Biochemist: The antibody Fv covers a patch of strands and adjoining loops on its target, a DUF424 domain-containing protein from a Candidatus Woesearchaeota archaeon.

The target is: MICKKHFLADGRMILVVVDDELVGKRFEEGDLQIDLSKDFYKGEEVSEAEVVGLFRKAYIIHLVGEKAVELGIKEGYVDRNRVVKIAGVKHAEVLC

The starting design is: VH: QVQLQESGPGLVKPSETLSLTCSVSGGSIINQLWTWIRQPPGKGLEWVGYIIYGEGINYNPSLKSRITISVAPSKNHFSLELTSMTAADTAVYYCARISTRRGRTESYWGQGTLVTVSS VL: DIVMTQSPVSLPVTPGEPASISCNSSQSLLLLDGNNYLDWYLQKPGQSPKLMIYLASKRAFGVPDRFSGSGSGTDFTLKISRVEAEDVGVYYCMQTASERLTFGPGTRVDIK

Computed backbone of the complex, before any changes:
Amino acid sequence: MICKKHFLADGRMILVVVDDELVGKRFEEGDLQIDLSKDFYKGEEVSEAEVVGLFRKAYIIHLVGEKAVELGIKEGYVDRNRVVKIAGVKHAEVLC
Amino acid sequence: QVQLQESGPGLVKPSETLSLTCSVSGGSIINQLWTWIRQPPGKGLEWVGYIIYGEGINYNPSLKSRITISVAPSKNHFSLELTSMTAADTAVYYCARISTRRGRTESYWGQGTLVTVSS
Amino acid sequence: DIVMTQSPVSLPVTPGEPASISCNSSQSLLLLDGNNYLDWYLQKPGQSPKLMIYLASKRAFGVPDRFSGSGSGTDFTLKISRVEAEDVGVYYCMQTASERLTFGPGTRVDIK
């Protein structure tokens, strides 16, 4: 998984997790779009265990892709009913 | 009450390294976000970078190859080094704690120190 | 980076009259928690900046109620209901929504 850490001025973390194969792609469906070529989504490859550790530290979590979203569901952060799709791509946003 | 005070040379020669220290009193240096900001005379504020001790650093991209920000926890200080100084780096340098933690924003700034780059 | 702009560049005021300063960001400063991560600072002549407004609309401790902030997303306003002589200085907006802090260019408020 590709993981990017962002920080607010007060040190709280915004965590972005994207499936490897989706980084750099753009998806549109009607008026909705997500552009995974943006720097916001460009992170480093990390293990699933490392991502799970970061979930506990995050204030806001952005998850994009089947694997990232399912990990969020498995770990109890994402309600399956609140997952959104854009052009077949799952994503979820979590306020911790 | 947290208080910050900058110290370091007021004059730096071109191509040399600026080294500034911020002394922190009334609070611990660890577990907080510590920031350097500068202001060229008569101009606006520019963020230089910040450090969260033990967690990370973030530098202004236009300066990042020349910046080092560090913490000396035993002295309750944090520091800025800026290499390859030019006239464009002449500014008042502020250290600060900018924070919105725990539901309230508090902002603590040092008094500022003028650094002049002169041949 | 989130680019911040301010208008006007200079604002001459008569004491007792209102003043209004605009700030715009190149990206939304509204996060998922419902907060707008924008602060207003006042730098009086010869002093370090002092926080006036945080999270777009909340007055910092000790700031008089004649100061108010409003706006959301990309457009923000600082208002002074009745300008006083001690309000002279340069007002900066600053975004705290991203890892790279950026300031507006400043608005100079002077007595005309």
């Amino acid at each position: 998984m590709i993981c990017k850490k962002h920080f607010l001025a007060d040190g709280r973390m915004i965590l972005v997790v994207v499936d490897d194969e989706l980084v750099g792609k753009r998806f549109e469906e009607g008026d909705l779009q997500i552009d995974l070529s943006k720097d916001f989504y460009k992170g480093e490859e990390v293990s699933e265990a490392e991502v799970v550790g970061l979930f506990r530290k995050a204030y806001i979590i952005h998850l994009v892709g089947e694997k990232a979203v399912e990990l969020g569901i498995k770990e109890g952060y994402v309600d399956r009913n609140r997952v959104v799709k854009i052009a077949g791509v799952k994503h979820a946003e979590v306020l911790c | 009450q947290v208080q910050l005070q900058e110290s370091g040379p007021g004059l730096v020669k071109p191509s040399e390294t600026l080294s500034l220290t911020c002394s922190v009193s009334g609070g611990s240096i660890i577990n907080q976000l510590w920031t350097w900001i500068r202001q060229p005379p008569g101009k606006g504020l520019e963020w230089v970078g910040y450090i969260i001790y033990g967690e990370g650093i973030n530098y202004n991209p236009s300066l990042k190859s020349r910046i080092t920000i560090s913490v000396a926890p035993s002295k309750n200080h944090f520091s800025l080094e800026l290499t390859s100084m030019t006239a464009a780096d002449t500014a008042v340098y502020y250290c600060a704690r900018i924070s919105t933690r725990r539901g309230r924003t508090e902002s603590y700034w040092g008094q500022g120190t003028l650094v002049t780059v002169s041949s | 980076d989130i680019v911040m702009t301010q208008s006007p560049v200079s604002l001459p005021v008569t004491p007792g009259e209102p003043a209004s300063i605009s700030c715009n960001s190149s990206q939304s400063l509204l996060l998922l928690d419902g907060n707008n991560y924008l602060d207003w600072y006042l730098q009086k002549p010869g002093q370090s900046p002092k926080l006036m407004i945080y999270l777009a609309s909340k007055r910092a401790f000790g700031v008089p109620d004649r100061f108010s902030g409003s706006g959301s997303g990309t457009d923000f306003t600082l208002k002074i209901s009745r300008v006083e002589a001690e309000d002279v200085g340069v007002y900066y907006c600053m975004q705290t929504a991203s890892e790279r802090l950026t300031f507006g260019p400043g608005t100079r408020v002077d007595i005309k």

Structural biologist: Every structure and outcome here comes from computation, not measurement. Numbering runs sequentially along each chain, without an antibody scheme.

Biochemist: Take heavy-chain Leu33 to Tyr with light-chain Leu32 to Tyr. The first leucine rests on target Ala9, the second on target Ile60, Glu93, Val94 and Leu95. Is this predicted to be the better binder?

Structural biologist: No, it is predicted to be far worse than the start, and no reliable complex emerges. The rings may be too bulky, but neither can be blamed individually.

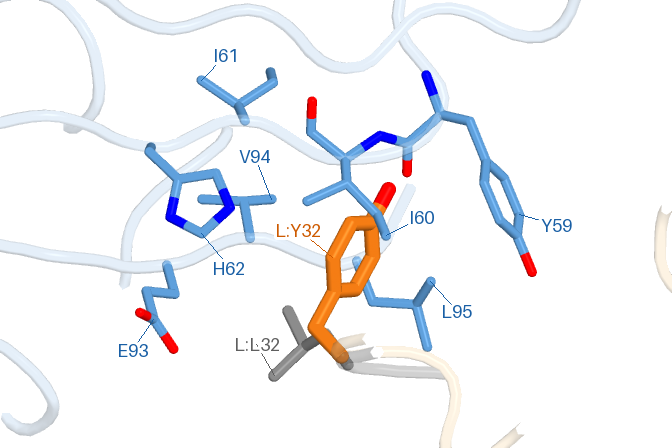
Light-chain Leu32 to Tyr, overlaid on the earlier pose, with the old side chain gray, the new one orange and target residues, including Ile60 and Leu95, blue. In every panel, a dashed line is a polar contact in that particular model; the description keeps to bonds found in a majority of the models.

Biochemist: Consider heavy-chain Tyr50 to Arg, with light-chain Leu32 to Ala and Tyr37 to Leu. Tyr50 grazes target Phe7, Leu32 covers the target's Ile60 patch, and Tyr37 touches target Leu8 and hydrogen-bonds to target Arg12. Is this design expected to bind less well?

Structural biologist: Yes, it is predicted to bind far less well, with no dependable placement. Shortening both light-chain residues may remove useful contacts, though the mutations aren't separated.

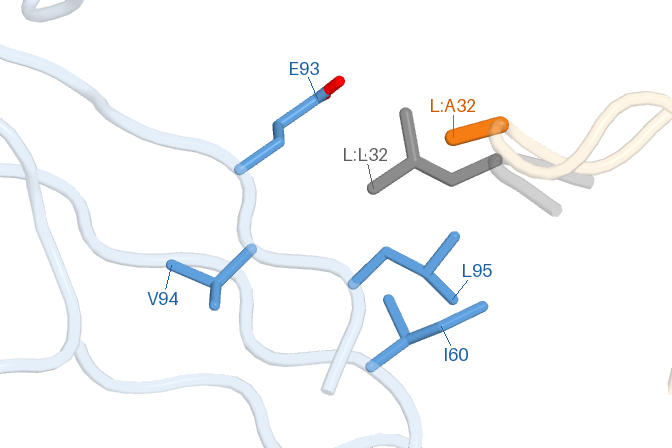
Light-chain Leu32 to Ala, overlaid on the earlier pose beside target Ile60, Glu93, Val94 and Leu95.

Biochemist: Would light-chain Asp33 to Asn, Tyr37 to Leu and Thr96 to Val help or hurt? Asp33 hydrogen-bonds to target Tyr59 and touches target Leu95, Tyr37 meets target Leu8 and Arg12, and Thr96 meets target Ala9.

Structural biologist: They are predicted to hurt badly. The binding geometry is uncertain, so disrupted hydrogen bonding is only a guess.

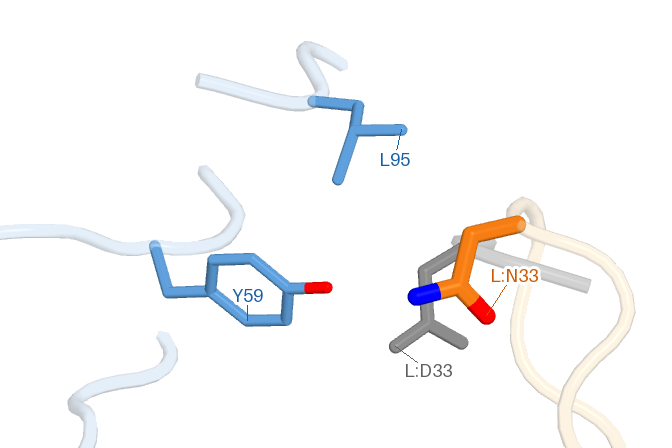
Light-chain Asp33 to Asn, overlaid on the earlier pose near target Tyr59 and Leu95.

Biochemist: Light-chain Tyr37 to Met alone replaces the ring contacting target Leu8 and Arg12. Would dropping this design mean missing a better predicted binder?

Structural biologist: No, predicted binding declines sharply. Methionine only brushes target Leu8 and loses the Arg12 hydrogen bond, although heavy-chain Glu55 gains contact with target Phe7. The tyrosine's ring and hydroxyl probably suit this spot.

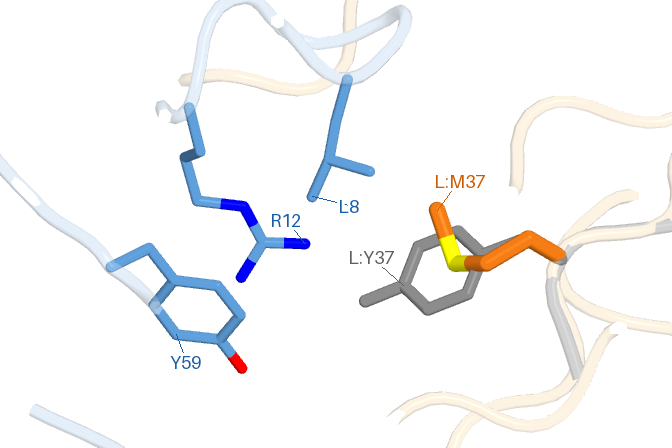
Light-chain Tyr37 to Met, with target Leu8, Arg12 and Tyr59.

Biochemist: Heavy-chain Ser99 just reaches target Asp10. Does Ser99 to Gly improve modelled binding, or is it a liability?

Structural biologist: It is a large predicted liability, leaving no convincing complex. So faint a contact doesn't explain that; glycine may loosen the CDR-H3 loop.

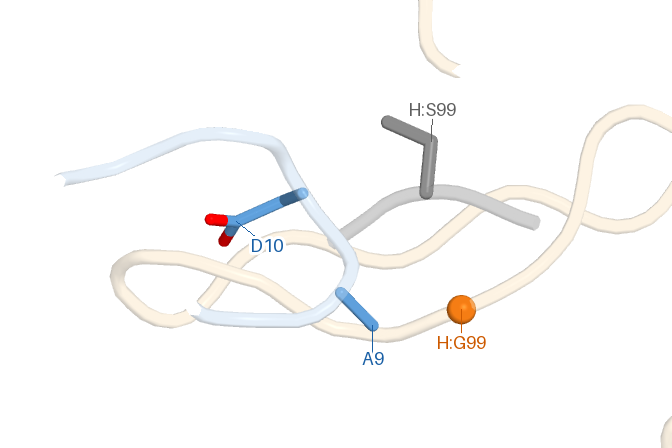
Heavy-chain Ser99 to Gly, overlaid on the earlier pose near target Ala9 and Asp10.

Biochemist: Light-chain Asp33 to Val changes only the residue against target Tyr59 and Leu95. Is that predicted to bind better?

Structural biologist: No, it is predicted to bind far worse, and its placement is unresolved. Valine's side chain cannot hydrogen-bond to target Tyr59, which may contribute.

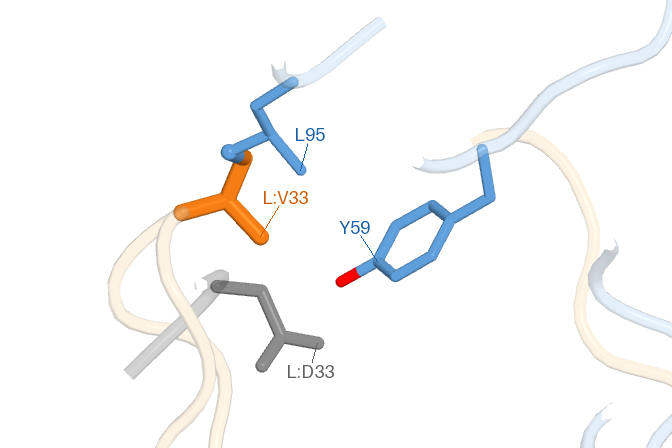
Light-chain Asp33 to Val, with target Tyr59 and Leu95.

Biochemist: Light-chain Glu99 shares a backbone-to-backbone hydrogen bond with target Phe7. Is Glu99 to Pro expected to bind less well than the best design so far?

Structural biologist: Yes, its predicted binding is much weaker. Proline contacts target Leu8, and heavy-chain Tyr50 and Glu55 engage target Phe7. However, light-chain Leu32 loses target Glu93 and Val94, and light-chain Tyr37 loses target Leu8. Proline is rigid and lacks an amide hydrogen, so it probably disturbs the backbone pairing and shifts the fit.

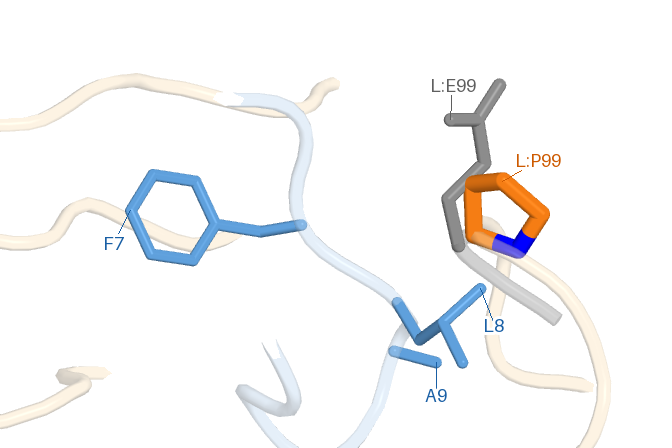
Light-chain Glu99 to Pro near target Phe7, Leu8 and Ala9, with the old binder overlaid on the new pose.

Biochemist: Would heavy-chain Ser99 to Thr, with light-chain Leu32 to Pro and Thr96 to Asn, help or hurt? On the target, the originals respectively graze Asp10, cover the Ile60 patch and touch Ala9.

Structural biologist: They hurt, by prediction. Thr99 still grazes target Asp10, and Asn96 hydrogen-bonds to target Asp10 and Arg12. But Pro32 retains only target Leu95, and light-chain Tyr37 loses both its partners. Those losses plausibly outweigh the gains, which include heavy-chain contacts with target Phe7.

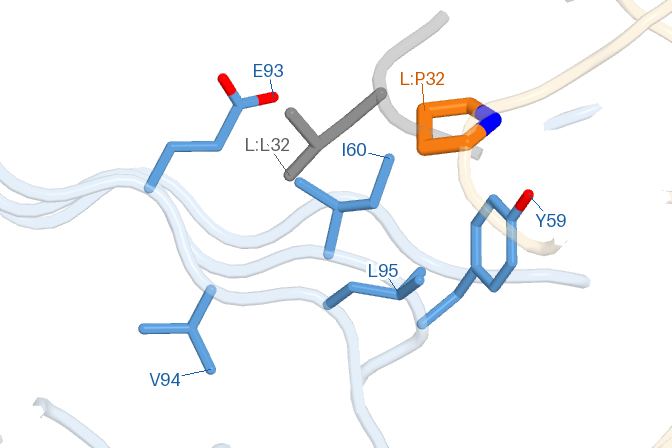
Light-chain Leu32 to Pro, with target Ile60, Glu93, Val94 and Leu95.

Biochemist: Heavy-chain Leu33 to Ile reshapes a side chain lying on target Ala9. If I leave it out, do I miss a design predicted to bind better?

Structural biologist: No, computed binding falls steeply. Isoleucine keeps target Ala9 and adds Gly11, while light-chain Glu99 gains a salt bridge to target Lys4. These contacts don't explain the decline.

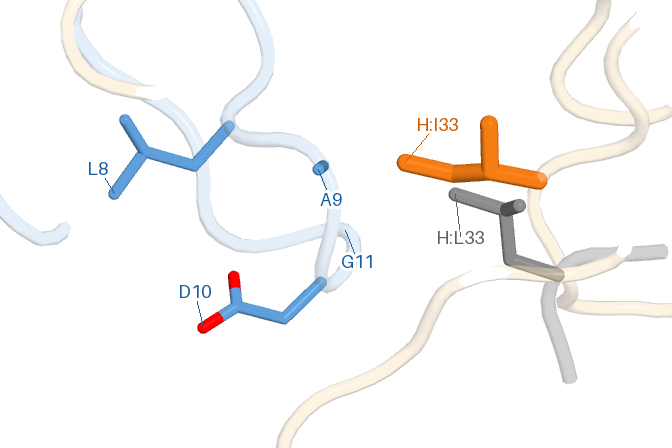
Heavy-chain Leu33 to Ile, with target Leu8 through Gly11.

Biochemist: Heavy-chain Thr100 hydrogen-bonds to target Asp10, and light-chain Asp33 to target Tyr59. Is Thr100 to Gly with Asp33 to Pro an improvement or a liability?

Structural biologist: A predicted liability. Gly100 makes no lasting contact, and Pro33 touches only target Leu95. Heavy-chain Tyr50 and Glu55 gain contacts as light-chain packing thins. Losing both hydrogen bonds is a plausible cause.

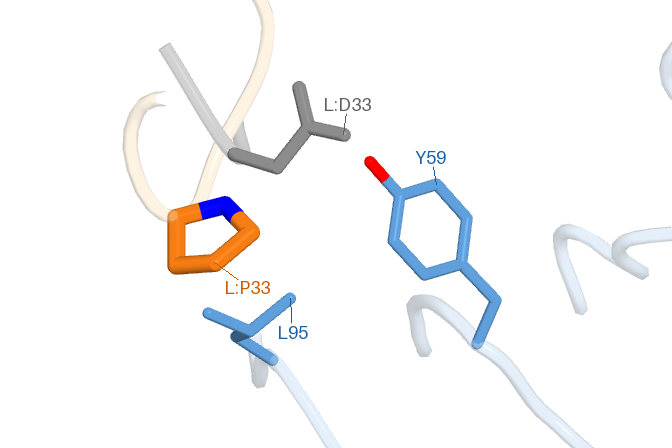
Light-chain Asp33 to Pro, with target Tyr59 and Leu95.

Biochemist: Now take heavy-chain Leu33 to Phe, at target Ala9, with light-chain Asp33 to Phe, at target Tyr59 and Leu95. Is this the better predicted binder?

Structural biologist: No, it is predicted to be far worse, without a trustworthy bound arrangement. Crowding or the missing hydrogen-bonding group could be responsible.

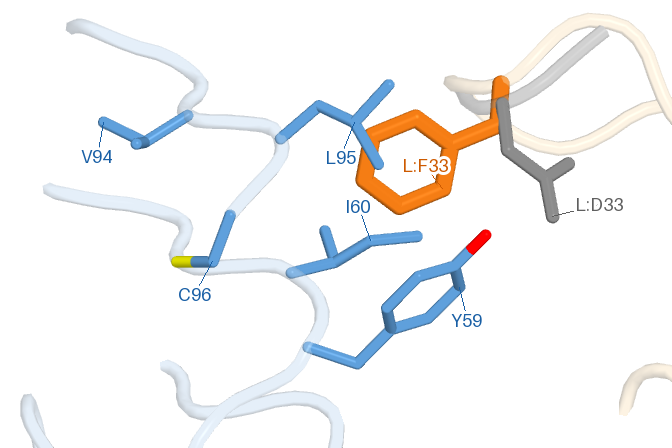
Light-chain Asp33 to Phe, overlaid on the earlier pose near target Tyr59, Ile60 and Leu95.

Biochemist: Heavy-chain Tyr50 skims target Phe7, and light-chain Leu101 sits against target Ala9. Is Tyr50 to His with Leu101 to Ile expected to weaken binding?

Structural biologist: Yes, binding is expected to be far weaker. Either change in shape might spoil the fit, but the complex is too uncertain to say.

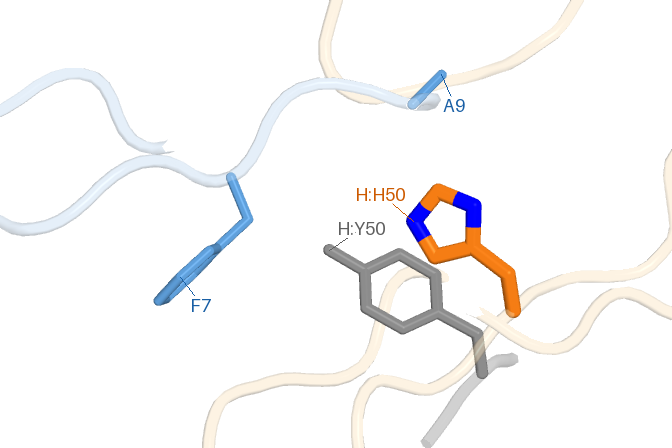
Heavy-chain Tyr50 to His, with target Phe7 and Ala9.

Biochemist: Would heavy-chain Ile98 to Phe and Thr100 to Tyr, with light-chain Ser98 to Thr, help or hurt? Ile98 grazes target Ala9, Thr100 hydrogen-bonds to target Asp10, and Ser98 brushes target Phe7.

Structural biologist: They are predicted to help, and this replaces the start as the best design so far. Phe98 presses against target Ala9, Tyr100 trades the hydrogen bond for packing against target Ala9 and Asp10, and Thr98 has no stable contact. Heavy-chain Tyr50 gains a hydrogen bond to target Phe7's backbone, and heavy-chain Ile52 reaches target Gly11. The rings probably enclose the target loop more fully, though no mutation earns individual credit.

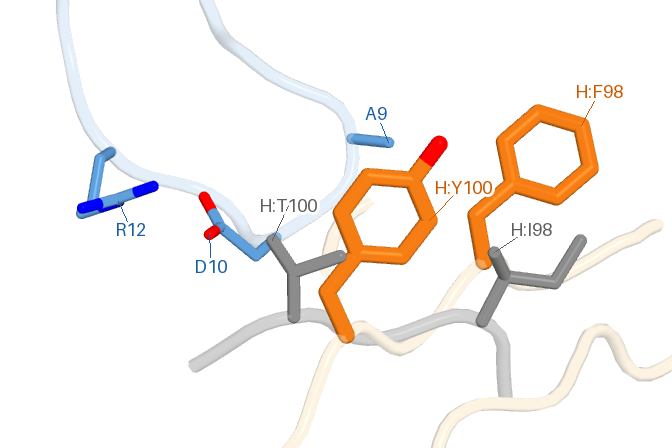
Heavy-chain Thr100 to Tyr and Ile98 to Phe, with target Ala9, Asp10 and Arg12.

Biochemist: In that design, light-chain Glu99 lies against target His6 and Asp39. Would dropping Glu99 to Asp mean missing a better predicted binder?

Structural biologist: Yes, predicted binding improves, so it is carried forward too. Aspartate touches and hydrogen-bonds to target His6, though heavy-chain Tyr50 loses its bond to target Phe7. The shorter side chain no longer meets the similarly negative target Asp39, probably easing repulsion. Unlike proline, it also keeps an ordinary backbone.

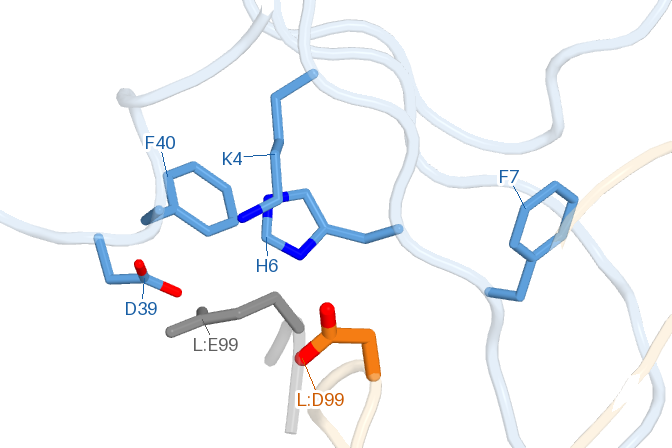
Light-chain Glu99 to Asp, with target His6, Phe7 and Asp39.

Biochemist: Heavy-chain Arg101 now only grazes target Asp10, and heavy-chain Arg102 has no consistent partner. Do Arg101 to Val and Arg102 to Asn improve modelled binding, or are they a liability?

Structural biologist: They improve predicted binding and are kept. Neither new residue holds onto the target, so the effect seems indirect. Heavy-chain Tyr100 and light-chain Tyr37 gain packing against target Arg12, while some contacts with target Leu8, Ala9 and Gly11 lapse. Removing positive charge may let that arginine settle closer.

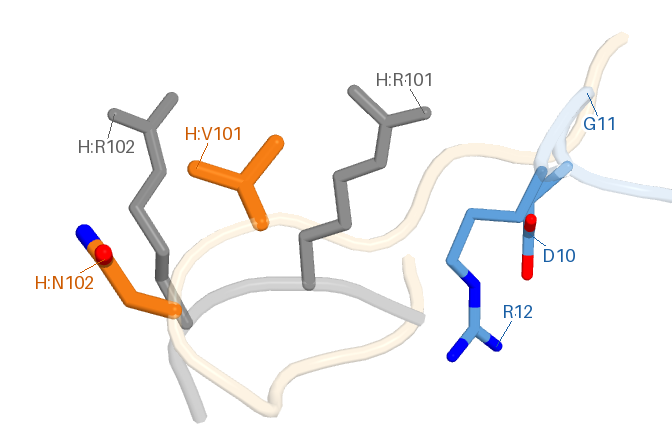
Heavy-chain Arg101 to Val and Arg102 to Asn, with target Asp10, Gly11 and Arg12.

Biochemist: Which design is best overall?

Structural biologist: That one, with a confidently modelled interface and far better predicted binding than the start. It carries heavy-chain Phe98, Tyr100, Val101 and Asn102, plus light-chain Thr98 and Asp99.

Its sequence is: VH: QVQLQESGPGLVKPSETLSLTCSVSGGSIINQLWTWIRQPPGKGLEWVGYIIYGEGINYNPSLKSRITISVAPSKNHFSLELTSMTAADTAVYYCARFSYVNGRTESYWGQGTLVTVSS VL: DIVMTQSPVSLPVTPGEPASISCNSSQSLLLLDGNNYLDWYLQKPGQSPKLMIYLASKRAFGVPDRFSGSGSGTDFTLKISRVEAEDVGVYYCMQTATDRLTFGPGTRVDIK

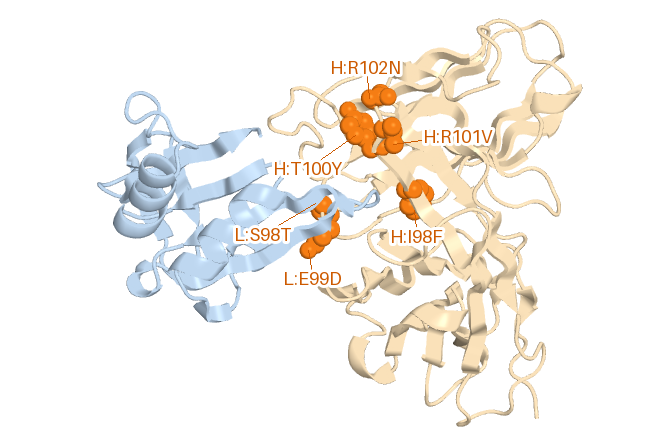
The whole final complex, with the target pale blue, the binder pale orange and side chains that differ from the start as orange spheres.

Biochemist: What does this target want from a binder?

Structural biologist: The predictions favor nonpolar packing around target Ala9, from heavy-chain Leu33 and Phe98 and light-chain Leu101, with aromatic heavy-chain Tyr100 against target Asp10 and Arg12. Heavy-chain Tyr50 and Ile52 cover target Phe7, while acidic heavy-chain Glu55 pairs with target Lys57.

On the light-chain side, they favor Leu31 against target Leu8 and Leu32 across target Ile60, Glu93, Val94 and Leu95. Hydrogen bonds complete the fit: Asp33 to target Tyr59, Tyr37 to target Arg12, and the short Asp99 to target His6.

They argue against keeping the arginine pair at heavy-chain 101 and 102, placing an acid close to target Asp39, or introducing glycine or proline at the loop positions tried. They also favor leaving heavy-chain Leu33 and light-chain Asp33 and Tyr37 alone, since even exchanging leucine for isoleucine carries a large predicted cost.